Engineer: The target is a transglutaminase-like cysteine peptidase from Gammaproteobacteria.

Target sequence: MEGAVNRRPWRAWLFGLLLTTLASVATASGGATVDSARMERAMVADFGEAGLFMLQRWLDFVESARSLSEQEQLTAVNDFFNTYIEWVEDIVLWGEEDYWSTPMETLGMAAGDCEDYSIAKYMTLRLLGVPNERLRLIYVNAQYRGASVAHMVLGYYPSPTAVPQILDNINPTIVPANQRTDLRPVFSFNDRGLWVGNSAAPAAEPTARLSRWGDVLQRMQQEGFQF

Starting nanobody: QVQLVESGGGLVQAGDSLRLACAASGITSSIHIMGWFRQAPGKEREYIARIKVYTGSTYYADSVKGRYTISRDNAKNTAYLQMNSLKPEDTANYYCAAIGLSLREGRPKRSYYWGQGTQVTVSS

All structures and effects of substitutions here are computed predictions rather than measurements.

Numbering sequentially along each chain, what does Y54P do in the binder's CDR2?

Analyst: Predicted affinity is lower. The tyrosine lies against target D46, F47 and G48, whereas the mutant cannot be placed reliably. Proline removes the aromatic ring and restricts the backbone, and either might matter. The starting design remains the incumbent.

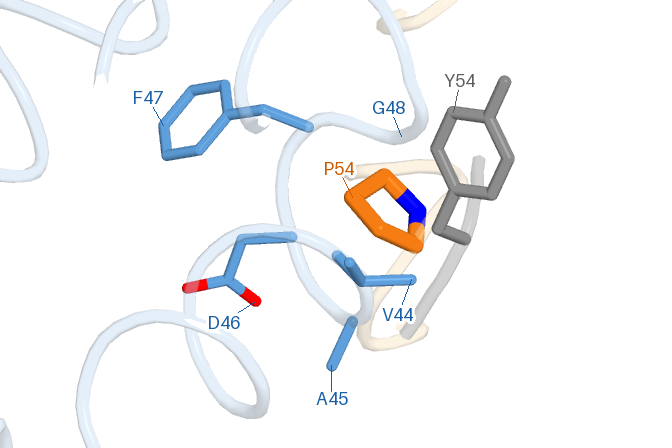
Y54P overlaid on the earlier pose near target D46, F47 and G48, with the old side chain gray, the new one orange and target residues blue. Each close-up shows one of several predicted models, with close polar atoms joined by dashes; the description keeps to bonds found in a majority of the models.

Engineer: What about L103R with Y112R, both in CDR3?

Analyst: The predicted effect is negative. Binder L103 rests on target A50 and F53, while binder Y112 grazes target V88 and L93. Arginines probably suit these nonpolar patches poorly, but the mutant's pose is uncertain and neither substitution can be singled out.

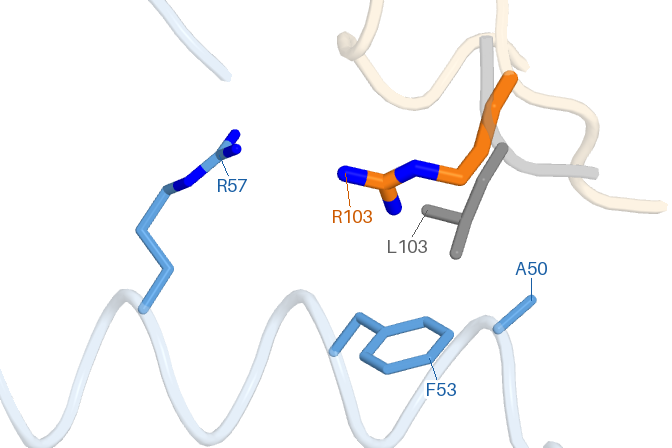
L103R beside target A50, F53 and R57.

Engineer: And T55E in CDR2?

Analyst: Predicted affinity is essentially unchanged, so the incumbent stays. Threonine sits against target D46, which glutamate only brushes, and binder I99 loses its contact with target M109. Keeping some distance may make the like charges tolerable.

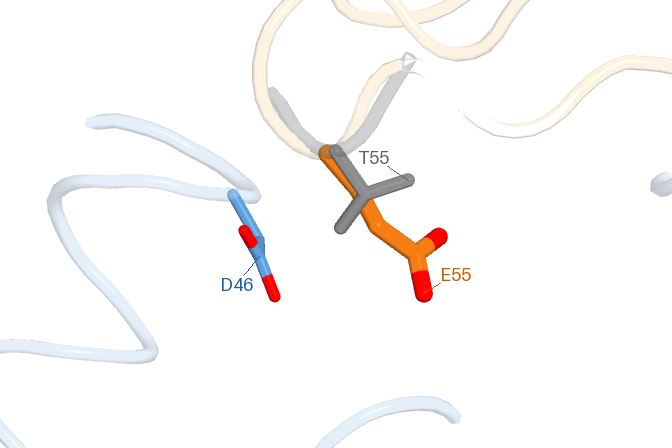
T55E near target D46, with the old binder overlaid on the new pose.

Engineer: How does L101Q with R107K fare in CDR3?

Analyst: It lowers predicted affinity. Binder L101 and R107 originally meet target A50 and Y84 respectively, and the mutant has no dependable pose. Putting a polar amide beside alanine may be costly, though the lysine could also be responsible.

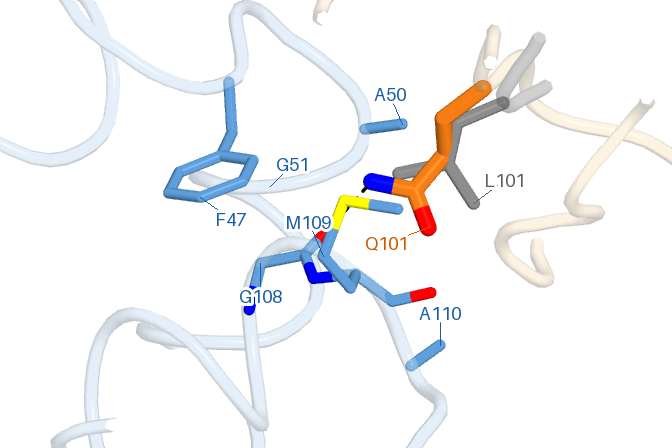
L101Q near target F47, A50 and M109.

Engineer: What does Y112P do in the same loop?

Analyst: Its predicted effect is negative. The tyrosine touches target V88 and L93 only lightly, and the proline's contacts are uncertain. Such slight contact explains little; the ring may instead help support CDR3's shape.

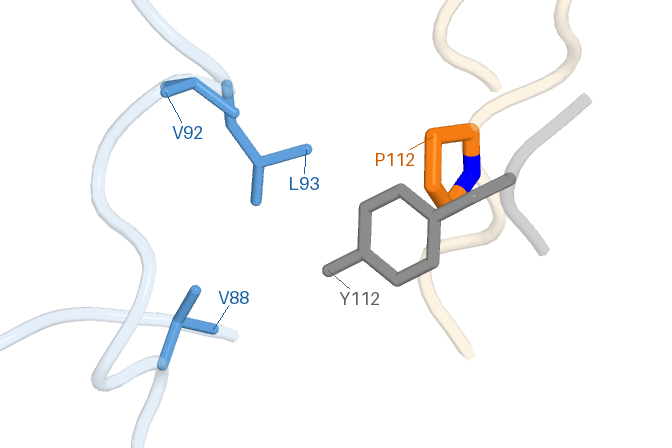
Y112P beside target V88, V92 and L93.

Engineer: And R110K, also in CDR3?

Analyst: Predicted affinity drops. The arginine forms a salt bridge with target E86, leans on target A111 and hydrogen-bonds to the backbone of target M109 and A110. Lysine keeps the charge but yields no convincing pose, suggesting that arginine's branched array of hydrogen-bond donors matters.

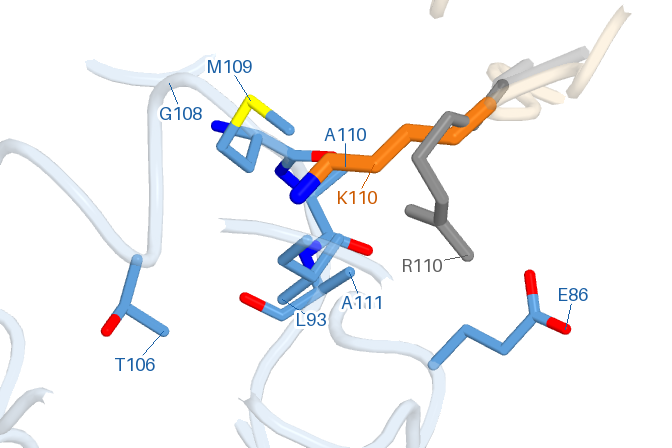
R110K overlaid on the earlier pose near target E86, M109, A110 and A111.

Engineer: What happens with T55Y in CDR2?

Analyst: The mutant has lower predicted affinity. Threonine's contact with target D46 gives way to an uncertain placement. Since flexible glutamate is tolerated here, the bulky, rigid ring may be hard to accommodate.

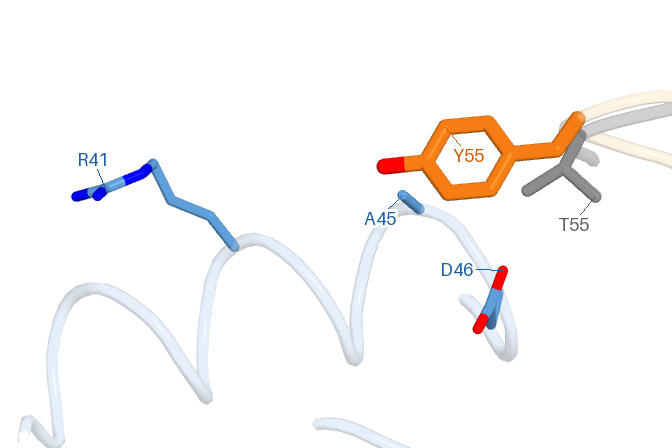
T55Y overlaid on the earlier pose near target R41, A45 and D46.

Engineer: How about L103Y in CDR3?

Analyst: The predicted effect is negative. Leucine meets target A50 and F53 on a helix, and with tyrosine no clear pose emerges. This patch may prefer a compact, wholly nonpolar side chain, which would also fit the earlier arginine mutant.

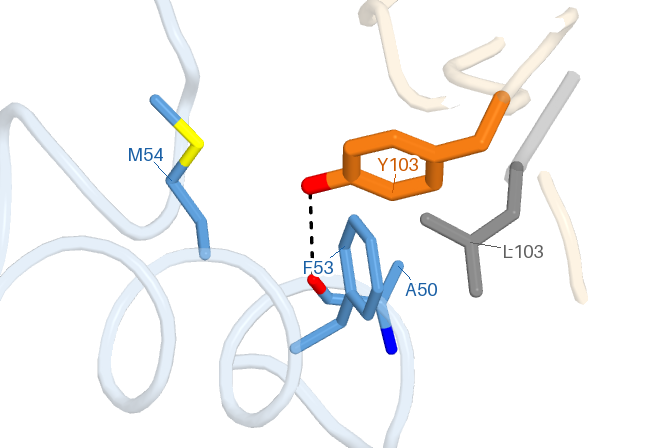
L103Y beside target A50, F53 and M54.

Engineer: What does G106D do in CDR3?

Analyst: Predicted affinity is higher, and this mutant becomes the incumbent. Like glycine, the aspartate hydrogen-bonds through its backbone to target R57. Elsewhere, binder H32 gains a hydrogen bond to the backbone of target D46 and a contact with target M109, while binder P108 reaches target A50. Negative charge near the arginine or a less flexible loop may help, although no salt bridge appears there.

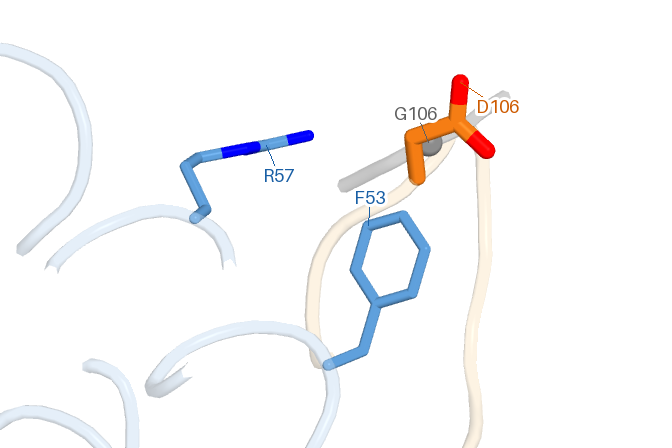
G106D beside target F53 and R57.

Engineer: With G106D carried forward, what about T55G in CDR2?

Analyst: That gives lower predicted affinity. Glycine trades threonine's contact with target D46 for a hydrogen bond between its own backbone and that of target A45. Binder F37, A97 and I99 gain contact with target W94, but binder K52 loses it, along with its salt bridge to target D46. Binder H32 also loses its hydrogen bond to that aspartate. The losses apparently outweigh the gains.

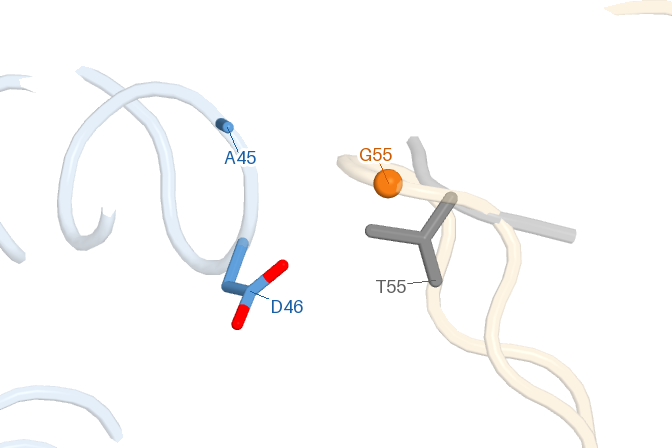
T55G beside target A45 and D46.

Engineer: And Y54P in CDR2 together with G100F in CDR3?

Analyst: The predicted effect is positive, so both join the incumbent. Proline keeps tyrosine's contact with target D46 but gives up target F47. Neither glycine nor phenylalanine at binder position 100 touches the target consistently, and binder R110 shifts its packing from target E86 to M109. Because Y54P alone is unfavorable in the starting design, G100F may help by shaping CDR3. However, G106D is now present too, so the credit cannot be assigned.

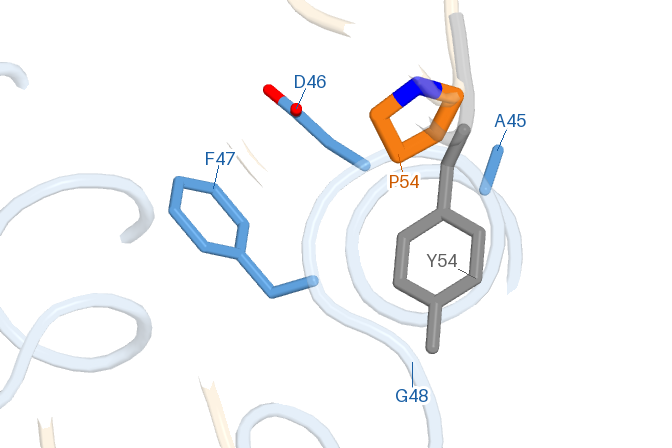
Y54P near target D46, F47 and G48.

Engineer: What about T55K in CDR2 with L101I in CDR3?

Analyst: Predicted affinity is far lower. In the incumbent, binder T55 meets target D46, and binder L101 now nestles against target F47 and M109. The mutant has no reliable pose. Lysine might seem suited to aspartate and isoleucine resembles leucine, yet either could be responsible.

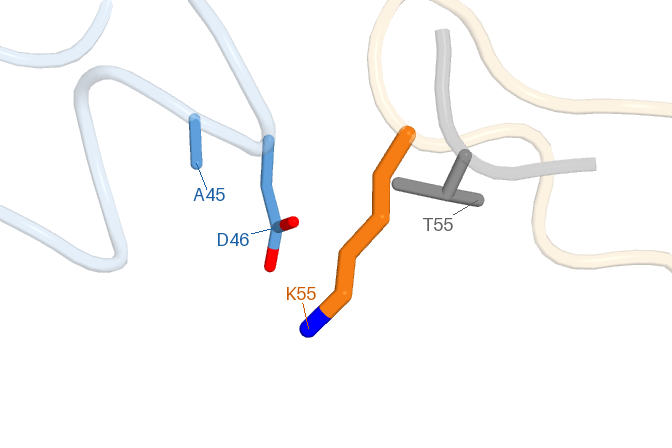
T55K beside target A45 and D46.

Engineer: How does R50I fare in CDR2?

Analyst: The predicted effect is strongly negative. The arginine hydrogen-bonds to the backbone of target W94. Isoleucine's short, nonpolar side chain cannot do that, which may explain why the mutant finds no settled placement.

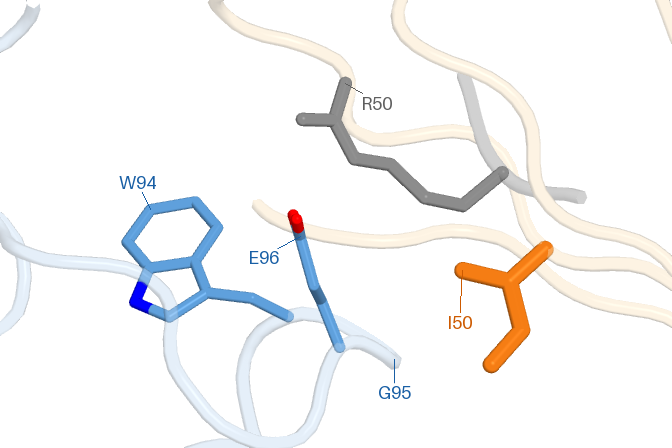
R50I beside target W94, G95 and E96.

Engineer: And I99F in CDR3?

Analyst: Predicted affinity falls sharply. Isoleucine fits against target L93 and M109, while the mutant's contacts are unresolved. Both side chains are hydrophobic, so the ring's size or shape is the likelier problem.

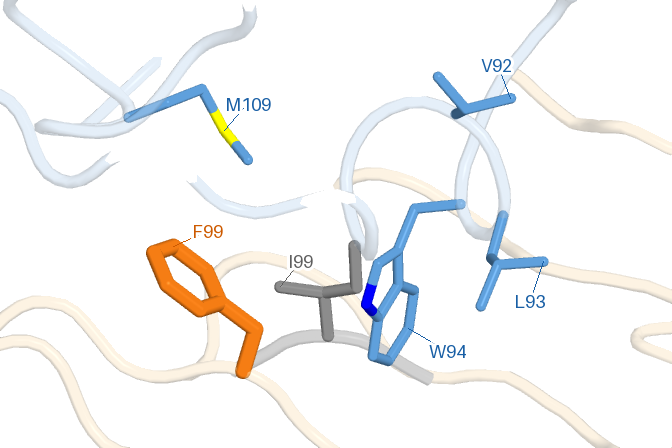
I99F near target L93, W94 and M109.

Engineer: What does S102N do in that loop?

Analyst: It has a large negative predicted effect. Serine only skims target A50, and the mutant cannot be positioned with confidence. The contacts do not explain a loss this large.

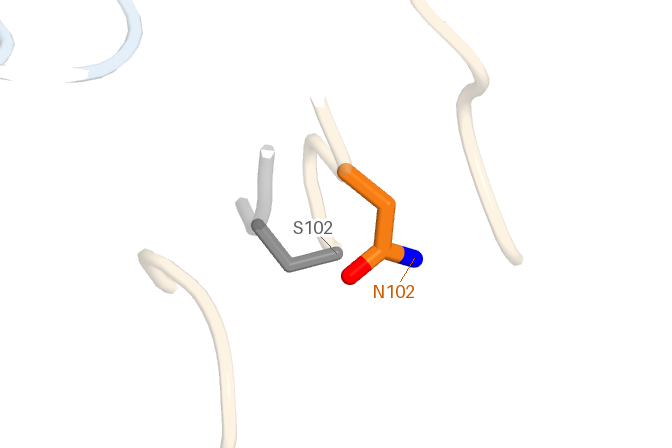
S102N, with no target residue close enough to be drawn.

Engineer: How about L101E, also in CDR3?

Analyst: Predicted affinity is much lower. Leucine's contacts with target F47 and M109 are hydrophobic, and glutamate gives no trustworthy pose. Burying a charge there is probably costly. Shape may count too, though the glutamine and isoleucine mutants each carry a second substitution.

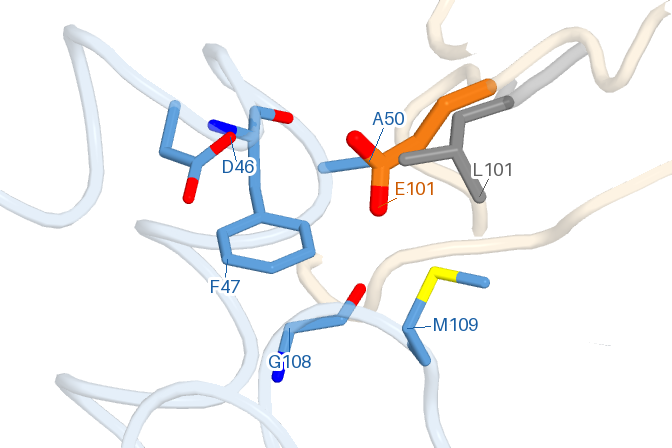
L101E overlaid on the earlier pose near target F47, A50 and M109.

Engineer: And I33L in CDR1?

Analyst: Predicted affinity is higher, making this the incumbent. Isoleucine presses against target W94, whereas leucine only lightly touches target L93 and W94. Moving the side chain's branch point may ease the local fit, but the contacts offer no clear explanation.

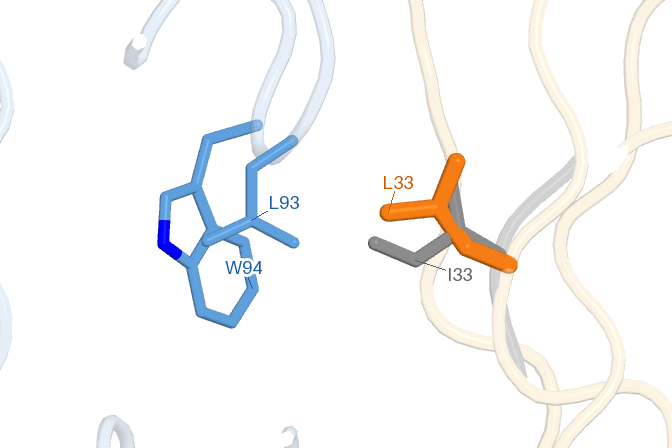
I33L beside target L93 and W94.

Engineer: Which design comes out best overall?

Analyst: The one carrying I33L, Y54P, G100F and G106D. Its predicted affinity is far higher than the starting design's, and its interface is modelled with moderate confidence.

Final sequence: QVQLVESGGGLVQAGDSLRLACAASGITSSIHLMGWFRQAPGKEREYIARIKVPTGSTYYADSVKGRYTISRDNAKNTAYLQMNSLKPEDTANYYCAAIFLSLREDRPKRSYYWGQGTQVTVSS

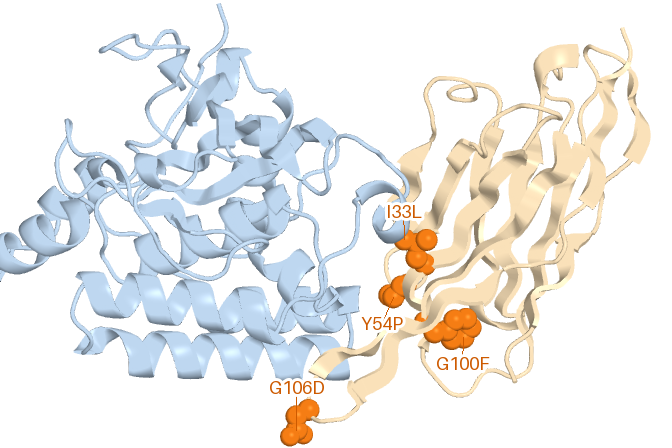
The final complex, with the target pale blue, the binder pale orange and side chains that differ from the start as orange spheres.

Engineer: What does this target want from a binder?

Analyst: The predictions favor aliphatic CDR3 side chains against the target's helices: binder I99 on target L93 and M109, binder L101 on target M109, and binder L103 on target A50 and F53. Binder P108 extends this surface to target M54, and binder R107 and Y112 meet target Y84 and V92 respectively.

Around that core they favor specific polar partners. Binder R110 pairs with target E86 and the nearby backbone, binder H32 and K52 hold target D46, and binder R50 forms a salt bridge with target E96 in the final model. Aspartate is preferred to glycine at binder position 106, beside target R57, and leucine to isoleucine at binder position 33. Binder P54 and F100 are supported only as a pair.

Within the binder, the predictions argue for keeping S102 and Y112, with threonine or glutamate at 55. They argue against aromatic rings at 55, 99 or 103, glycine at 55, negative charge at 101, and replacing the arginines at 50 or 110, even with lysine at the latter.